Side-chain choices in a minibinder for the flavin reductase RutF

An arginine on a loop of the target was the most distinctive residue of this binding site, offering a positive charge, a long side chain to pack against, and backbone atoms available for hydrogen bonds. The target was RutF, a bacterial NADH-FMN oxidoreductase of the flavin reductase (DIM6/NTAB) family, and the binder was an 85-residue miniprotein. All structures and outcomes here were computed, so they are plausible predictions that no experiment has checked.

Target sequence: MTVVSLVTSTSAAPRHVGRAAPAPAEAPNFRAALRHLAGGVSVITTGQGEDRTGLTVTSLASLSAEPPTVMFGLNLGSSSFPVLARHGSFGVNFLNATQKQIADRFAGRNGEKGEARYAGASWTQGVTGAPLLEGALAALDCEVEELIERHSHAIVIGRVREVRLGGDDAALLYWRGDYERLGWMAEEARTALGLRGI

Starting binder sequence: SKLARMLQQVVKIIFQYSGNNLDQALYDELNDILDDFDDGKIDADQLAEALDALFEKYLGVDLEFTVVPNGDGNVDFEYRERPKR

The two are predicted to dock like this:
Amino acid sequence: MTVVSLVTSTSAAPRHVGRAAPAPAEAPNFRAALRHLAGGVSVITTGQGEDRTGLTVTSLASLSAEPPTVMFGLNLGSSSFPVLARHGSFGVNFLNATQKQIADRFAGRNGEKGEARYAGASWTQGVTGAPLLEGALAALDCEVEELIERHSHAIVIGRVREVRLGGDDAALLYWRGDYERLGWMAEEARTALGLRGI
Amino acid sequence: SKLARMLQQVVKIIFQYSGNNLDQALYDELNDILDDFDDGKIDADQLAEALDALFEKYLGVDLEFTVVPNGDGNVDFEYRERPKR
């Protein structure tokens, strides 16, 4: 096990007695700007058995390929935070364009809580114990590497232990407060190109 | 159900003011507020005040909600933005 500690050495760089830092931007304007940032829709799954829960995010990003590492933002007030922190593992499930009902359940937009969010879909267990969605574009089985609390959120850094690839299907995106699709489902592409399905 | 209908109404309003993320903490708290109202633990005025606080906390907007009866035990939500000073 290798632990990389960030050792910060503060030289006696001047404690600036200068102009005050600029005020933060207005939060509603920031949110209005963010509506233009199209986001891939992922479901983060965590816990086991009746303890299972999860959340929908648009903030998932790759951090490193070697080793395979991802990150996302997690509101500390989310009901999923204590479960993820306790289990120390999670799945990342990239949704295809037909899976917006799954996105809504895990966002909490249908009122379902905890394990009830898993209804209507098929799940397997990764090597970390995390639930993984069958039929996703891909699923990543992750161990929590670090939780970095900042303001209302934690940056969750996850080390990927298992990758499951799905079909080449249309992605589900979130854009301007609604779901959008990018691309074609494989069956649609075959039909549009006149290919015989076999 | 009455609870699902209330939730969907507020979700539409959230869409007008939200950015690019689907903040589960907002929806967790909203569901708790609506559950409390449906259970009779808070009244309509308290529901409106709780929604005002929710939108301020998560979306940084100063709304004034009004809970309006709509027959058959249902309610509608009306709202306005308060002017900035």

At the start, the binder's first helix lay against that arginine, Arg109, and the following loop ran past the target's Leu34, Thr58 and Tyr174. In the second helix, Gln24 hydrogen-bonded to the target backbone, while aspartates paired with the target's Lys113 and Arg117. Each candidate was made from the best design so far, called the baseline, and compared with it.

Ser18Arg, in the loop after the binder's first helix, scored below the baseline. The serine's backbone had hydrogen-bonded to the target's Arg35, whereas the mutant could not be placed reliably on the target. A long, positive side chain may have been unwelcome so near another arginine.

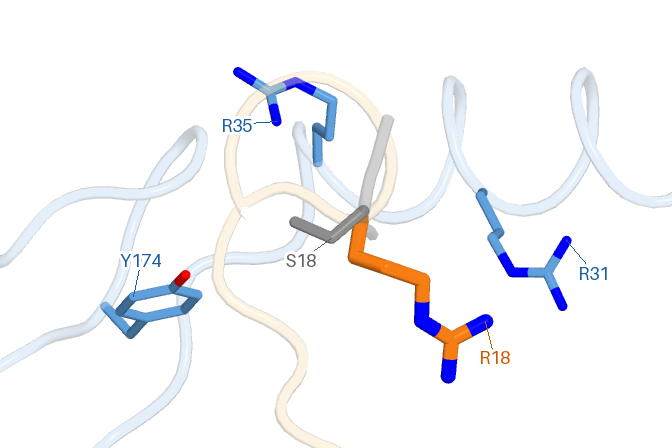
Ser18Arg overlaid on the earlier pose, with the old side chain in gray, the new one in orange, and the target's Arg31, Arg35 and Tyr174 in blue. Dashes in these pictures mark polar contacts in a single prediction; some don't hold up in repeat predictions, and the text doesn't count them.

Tyr27Glu, in the second helix, also scored below the baseline. The tyrosine had rested against the target's Gly108 and Arg109, and with glutamate no dependable binding arrangement emerged. An acid might seem a natural partner for arginine, but here charge apparently could not replace the broad surface of a ring.

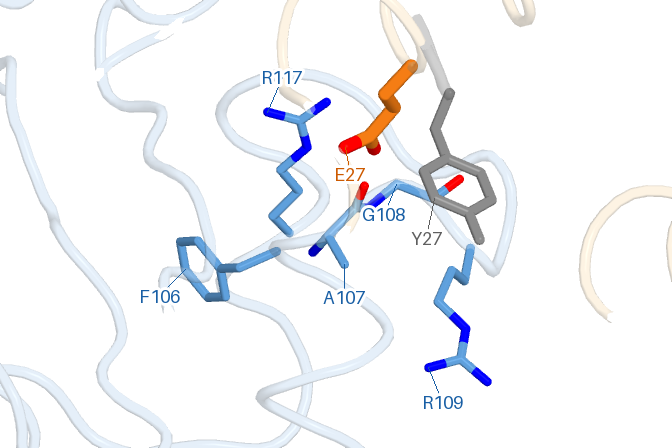
Tyr27Glu overlaid on the earlier pose, with the target's Phe106, Ala107, Gly108, Arg109 and Arg117.

With Asn31Leu, a turn further along that helix, the candidate scored below the baseline. Asparagine had hydrogen-bonded to the backbone of the target's Gly108. Leucine is similar in size but has no polar group, which may explain why the binder's position became uncertain.

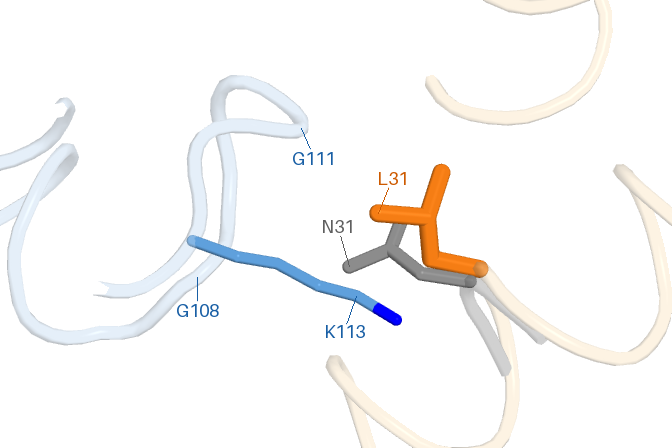
Asn31Leu beside the target's Gly108, Gly111 and Lys113.

Phe15Asp, in the first helix, scored far above the baseline and was carried forward. Phenylalanine had packed against the target's Arg109. Aspartate instead formed a salt bridge with it, hydrogen-bonded to the target's Tyr174 and touched Gly177, while the backbone bond to Arg35 persisted. The neighbors adjusted too: the binder's Gln16 gained a backbone bond to Arg35, Ser18 bonded to Tyr174, and Leu22 exchanged contact with the target's Thr56 for Arg109. The likely lesson was that a spot flanked by a positive charge and a hydroxyl suited a small acid much better than a hydrophobic ring.

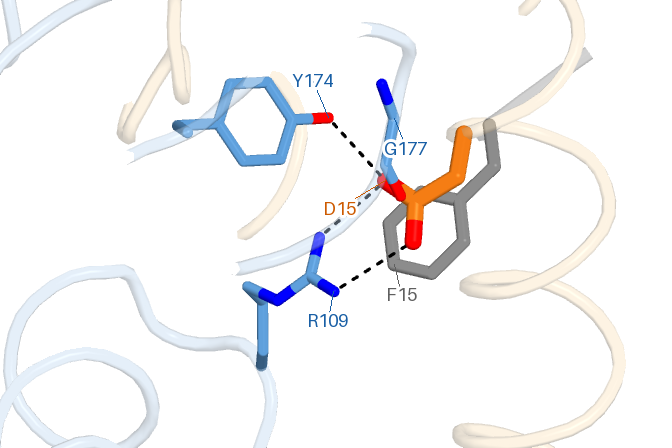
Phe15Asp with the target's Arg109, Tyr174 and Gly177.

The loop mutation Asn21Glu scored above the baseline and was kept. Asparagine had only grazed the target's Thr58 and Tyr174, whereas glutamate hydrogen-bonded to the target's His153. Its extra length probably brought a good acceptor within reach of the histidine, outweighing a lost contact between the binder's Asn20 and the target's Leu37.

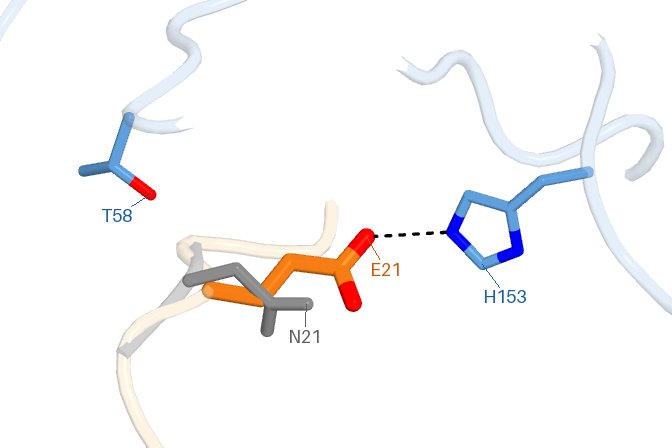
Asn21Glu with the target's Thr58 and His153.

Tyr27Phe, which removed only a hydroxyl, scored below the baseline. By this stage the tyrosine lay along the target's Ala107, Gly108 and Arg109 and hydrogen-bonded to the arginine. Phenylalanine lost that bond and the Ala107 contact. The binder's Leu7 and Val11 also left Arg109, and its Asp35 lost a salt bridge to the target's Lys113. The hydroxyl thus seemed to help seat both helices against this target loop.

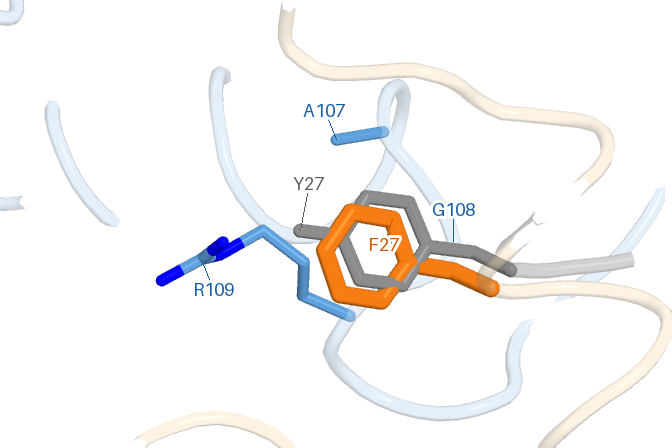
Tyr27Phe against the target's Ala107, Gly108 and Arg109.

A candidate combining Leu7Arg in the first helix with Asn20Ser in the loop scored above the baseline, and both mutations were retained. Leucine had leaned on the target's Arg109 and Asn110; arginine lay against Asn110 and Gly111 and hydrogen-bonded to the Asn110 backbone. Serine preserved the asparagine's backbone bond to the target's Thr58 and its contact with Leu34, and regained Leu37. Either a long hydrogen-bond donor or a smaller loop residue could have helped, and their contributions could not be separated.

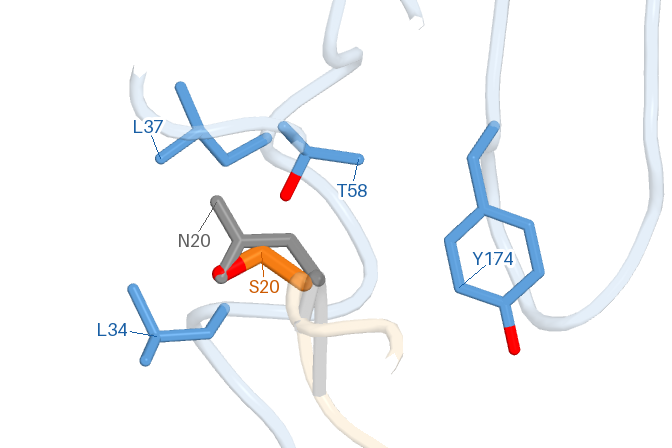
Asn20Ser among the target's Leu34, Leu37, Thr58 and Tyr174.

Together, Arg7Lys and Asp23His scored far below the baseline. Lysine lost the bond to the target's Asn110 and merely brushed that loop. In the binder's own loop, aspartate had packed and hydrogen-bonded with the target's Asn75, but histidine made only a glancing contact with Ala107. The binder's Gln8 also lost its bond to the Arg109 backbone, and Ser18 its bond to Arg35. Both mutated positions gave up polar contacts, so neither alone could be blamed from this candidate.

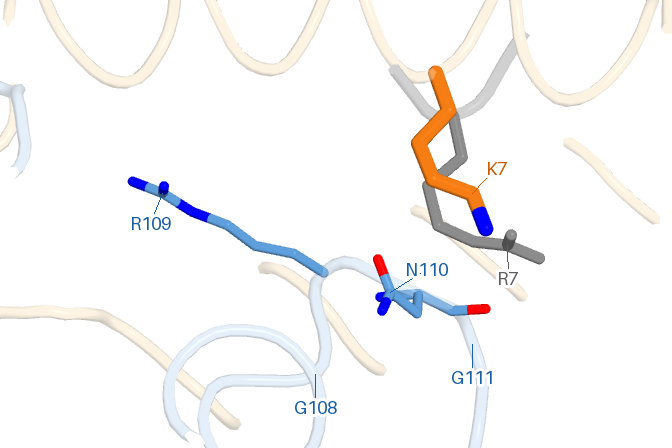
Arg7Lys near the target's Gly108, Arg109, Asn110 and Gly111.

Pairing Asp15Asn with Asn31Lys gave a candidate that scored below the baseline. Asparagine at position 15 still hydrogen-bonded to the target's Arg109 and added a bond to the Gly177 backbone, but the salt bridge and the Tyr174 bond were gone. Lysine at position 31 gave up the bond to the target's Gly108 and lay against Gly111 and Lys113. Losing a charge pair and bringing like charges together were both plausible costs.

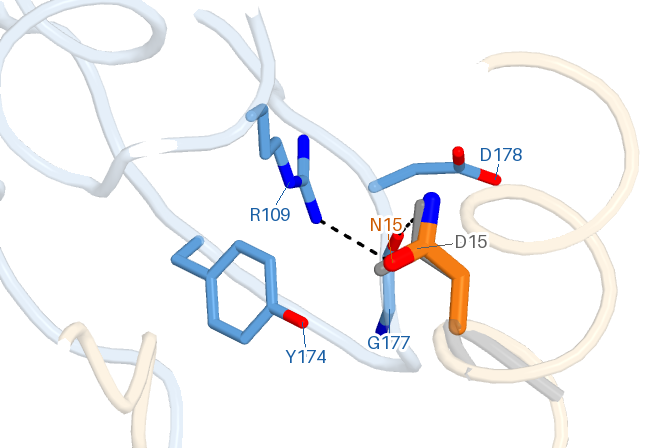
Asp15Asn with the target's Arg109, Tyr174, Gly177 and Asp178.

The loop mutations Glu21Arg and Asp23Glu, made together, scored below the baseline. Arginine maintained a hydrogen bond to the target's His153, and the new glutamate kept the contacts with Asn75 while also reaching His153. The binder's Ser20 traded packing against the target's Leu34 for a backbone bond to it, and Leu22 left Arg109. These contacts did not clearly explain the result.

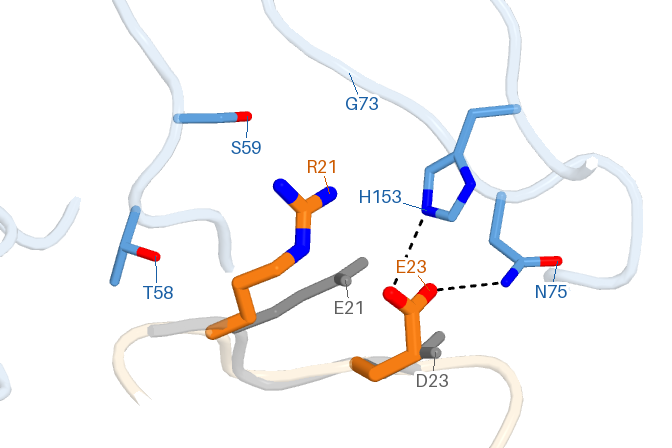
Glu21Arg and Asp23Glu with the target's Thr58, Ser59, Gly73, Asn75 and His153.

Glu21Phe likewise scored below the baseline. The hydrogen bond to the target's His153 disappeared, and the ring scarcely reached Thr58 and Tyr174. Added bulk seemingly offered little where it found no surface to settle on.

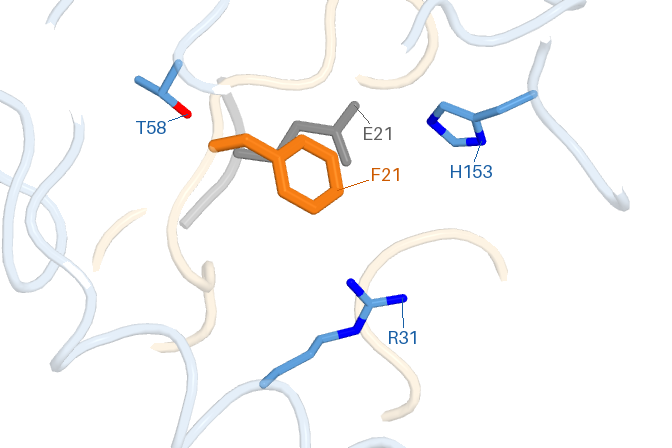
Glu21Phe with the target's Arg31, Thr58 and His153.

Ser20Thr scored about level with the baseline, so serine stayed. Threonine reproduced the contacts with the target's Leu34, Leu37 and Thr58 and added a hydrogen bond to the Leu37 backbone. Either small hydroxyl residue appeared to fit, and an extra modelled bond did not guarantee a better design.

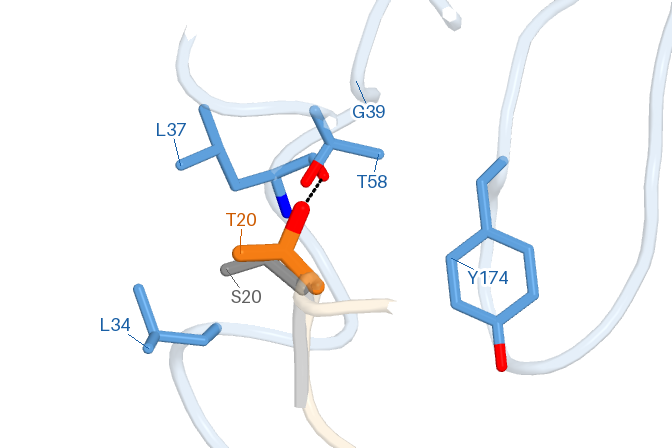
Ser20Thr among the target's Leu34, Leu37, Gly39, Thr58 and Tyr174.

On its own, Arg7Lys scored below the baseline. This time lysine held the bond to the backbone of the target's Asn110, but it lacked arginine's packing against Asn110 and Gly111. The binder's Gln8 and Gln24 also lost bonds to the target backbone at Arg109 and Ser80, respectively. Since the charge was unchanged, arginine's flat guanidinium group probably mattered. The steeper fall of the earlier pair suggested that Asp23His had done additional harm.

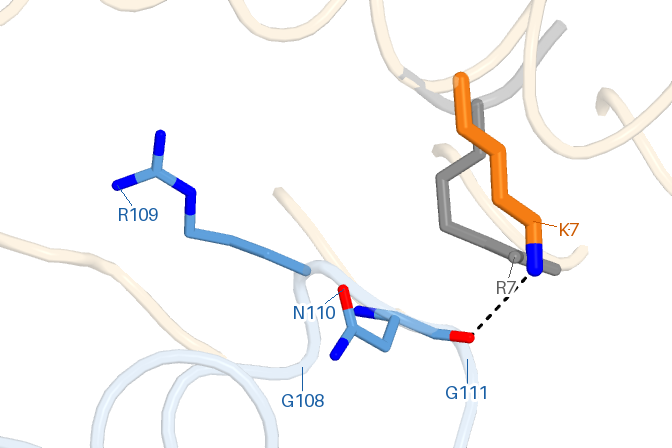
Arg7Lys beside the target's Gly108, Arg109, Asn110 and Gly111.

The Tyr27Gln candidate scored below the baseline. Glutamine hydrogen-bonded to the target's Arg109 and touched Gly108, as tyrosine had, but no longer met Ala107. Elsewhere, the binder's Arg7, Gln8 and Ser18 lost contacts, although its Val61 reached the target's Pro28. Phenylalanine had supplied the ring without the bond, and glutamine the bond without the ring, so this position appeared to need both.

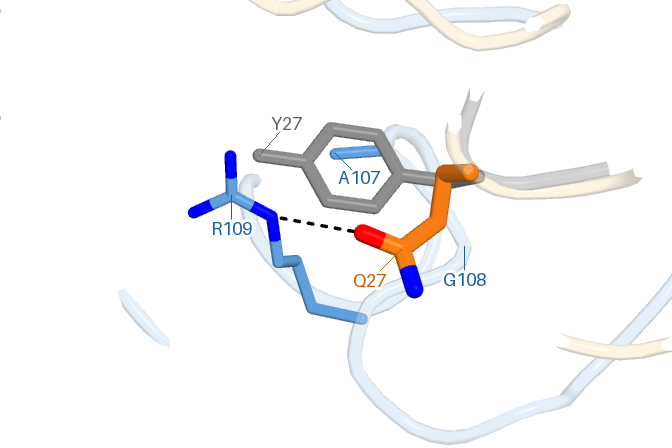
Tyr27Gln against the target's Ala107, Gly108 and Arg109.

When Glu21Gly was combined with Asn31Glu, the design scored below the baseline. Glycine had no side chain to reach the target's His153. Glutamate at position 31 rested against the target's Gly111 and Lys113, without a salt bridge and without the former bond to Gly108. The binder's Asp15 also lost its bond to Tyr174. Either mutation could have been responsible, and glycine may also have loosened the loop.

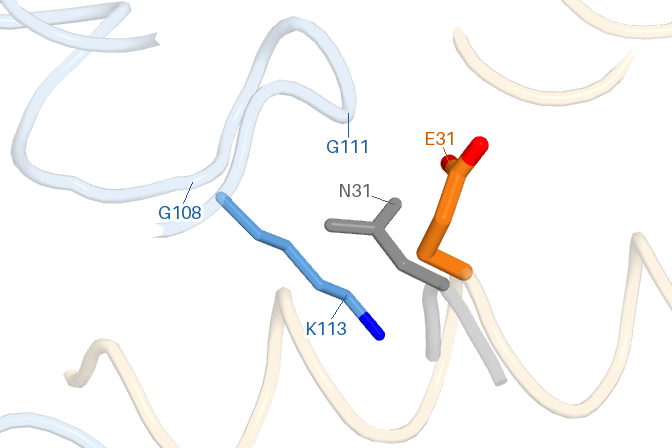
Asn31Glu beside the target's Gly108, Gly111 and Lys113.

Asp15Leu scored far below the baseline. Aspartate had engaged the target's Arg109, Tyr174 and Gly177, but with leucine no trustworthy complex was predicted. The two side chains branch alike, so this comparison pointed to the carboxylate's charge and hydrogen bonding as the valuable features.

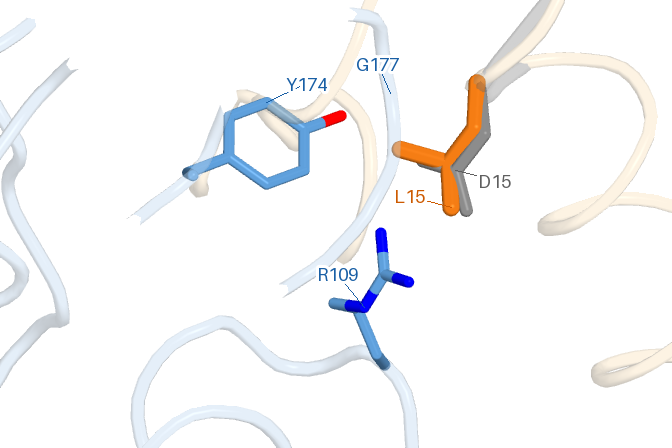
Asp15Leu overlaid on the earlier pose, with the target's Arg109, Tyr174 and Gly177.

Tyr58Phe, in the third helix, scored much the same as the baseline and was not adopted. Both residues hydrogen-bonded to the target's Arg31 through their backbone, which probably explained why this hydroxyl, unlike the one at position 27, was dispensable.

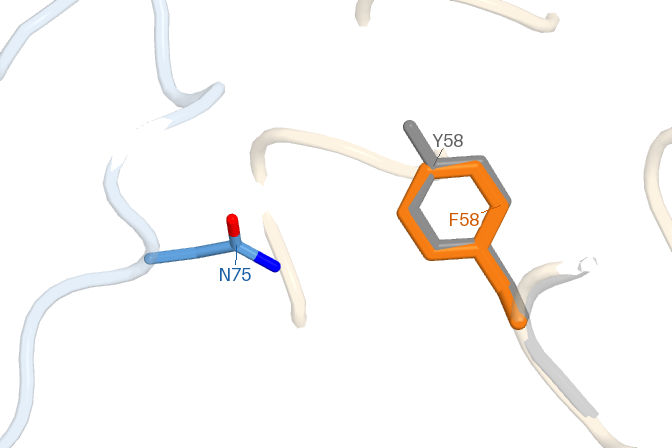
Tyr58Phe shown with the target's Asn75.

The best design overall carried Leu7Arg, Phe15Asp, Asn20Ser and Asn21Glu. It scored far above the starting design, and its interface was predicted with confidence.

Final binder sequence: SKLARMRQQVVKIIDQYSGSELDQALYDELNDILDDFDDGKIDADQLAEALDALFEKYLGVDLEFTVVPNGDGNVDFEYRERPKR

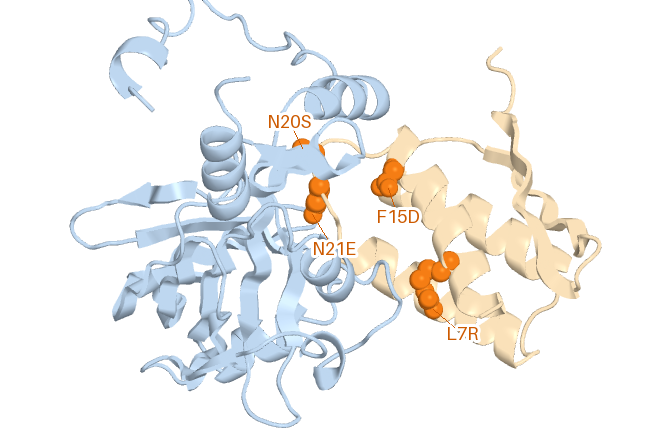
The whole final complex, with the target in pale blue, the binder in pale orange, and side chains that differ from the start as orange spheres.

Taken together, the predictions favored a largely polar binder surface fitted around the target's Arg109 loop. The clearest preference was for aspartate at binder position 15, bridging the target's Arg109 and Tyr174. Tyrosine at 27 supplied both a ring and a hydroxyl, arginine at 7 did better than lysine, and asparagine at 31 reached the target backbone. In the binder's loop, the predictions favored serine or threonine at 20, glutamate at 21 for the target's His153 and, on the weaker evidence of paired mutations, aspartate at 23 for Asn75. The binder's Gln24 and its acidic Asp28, Asp32 and Asp35 also carried the modelled interface, though they were never varied. The choices to avoid were hydrophobic residues in place of the polar contacts at 15, 21 and 31, arginine at 18, and replacements at 7 or 27 that kept only part of the favored side chain's chemistry.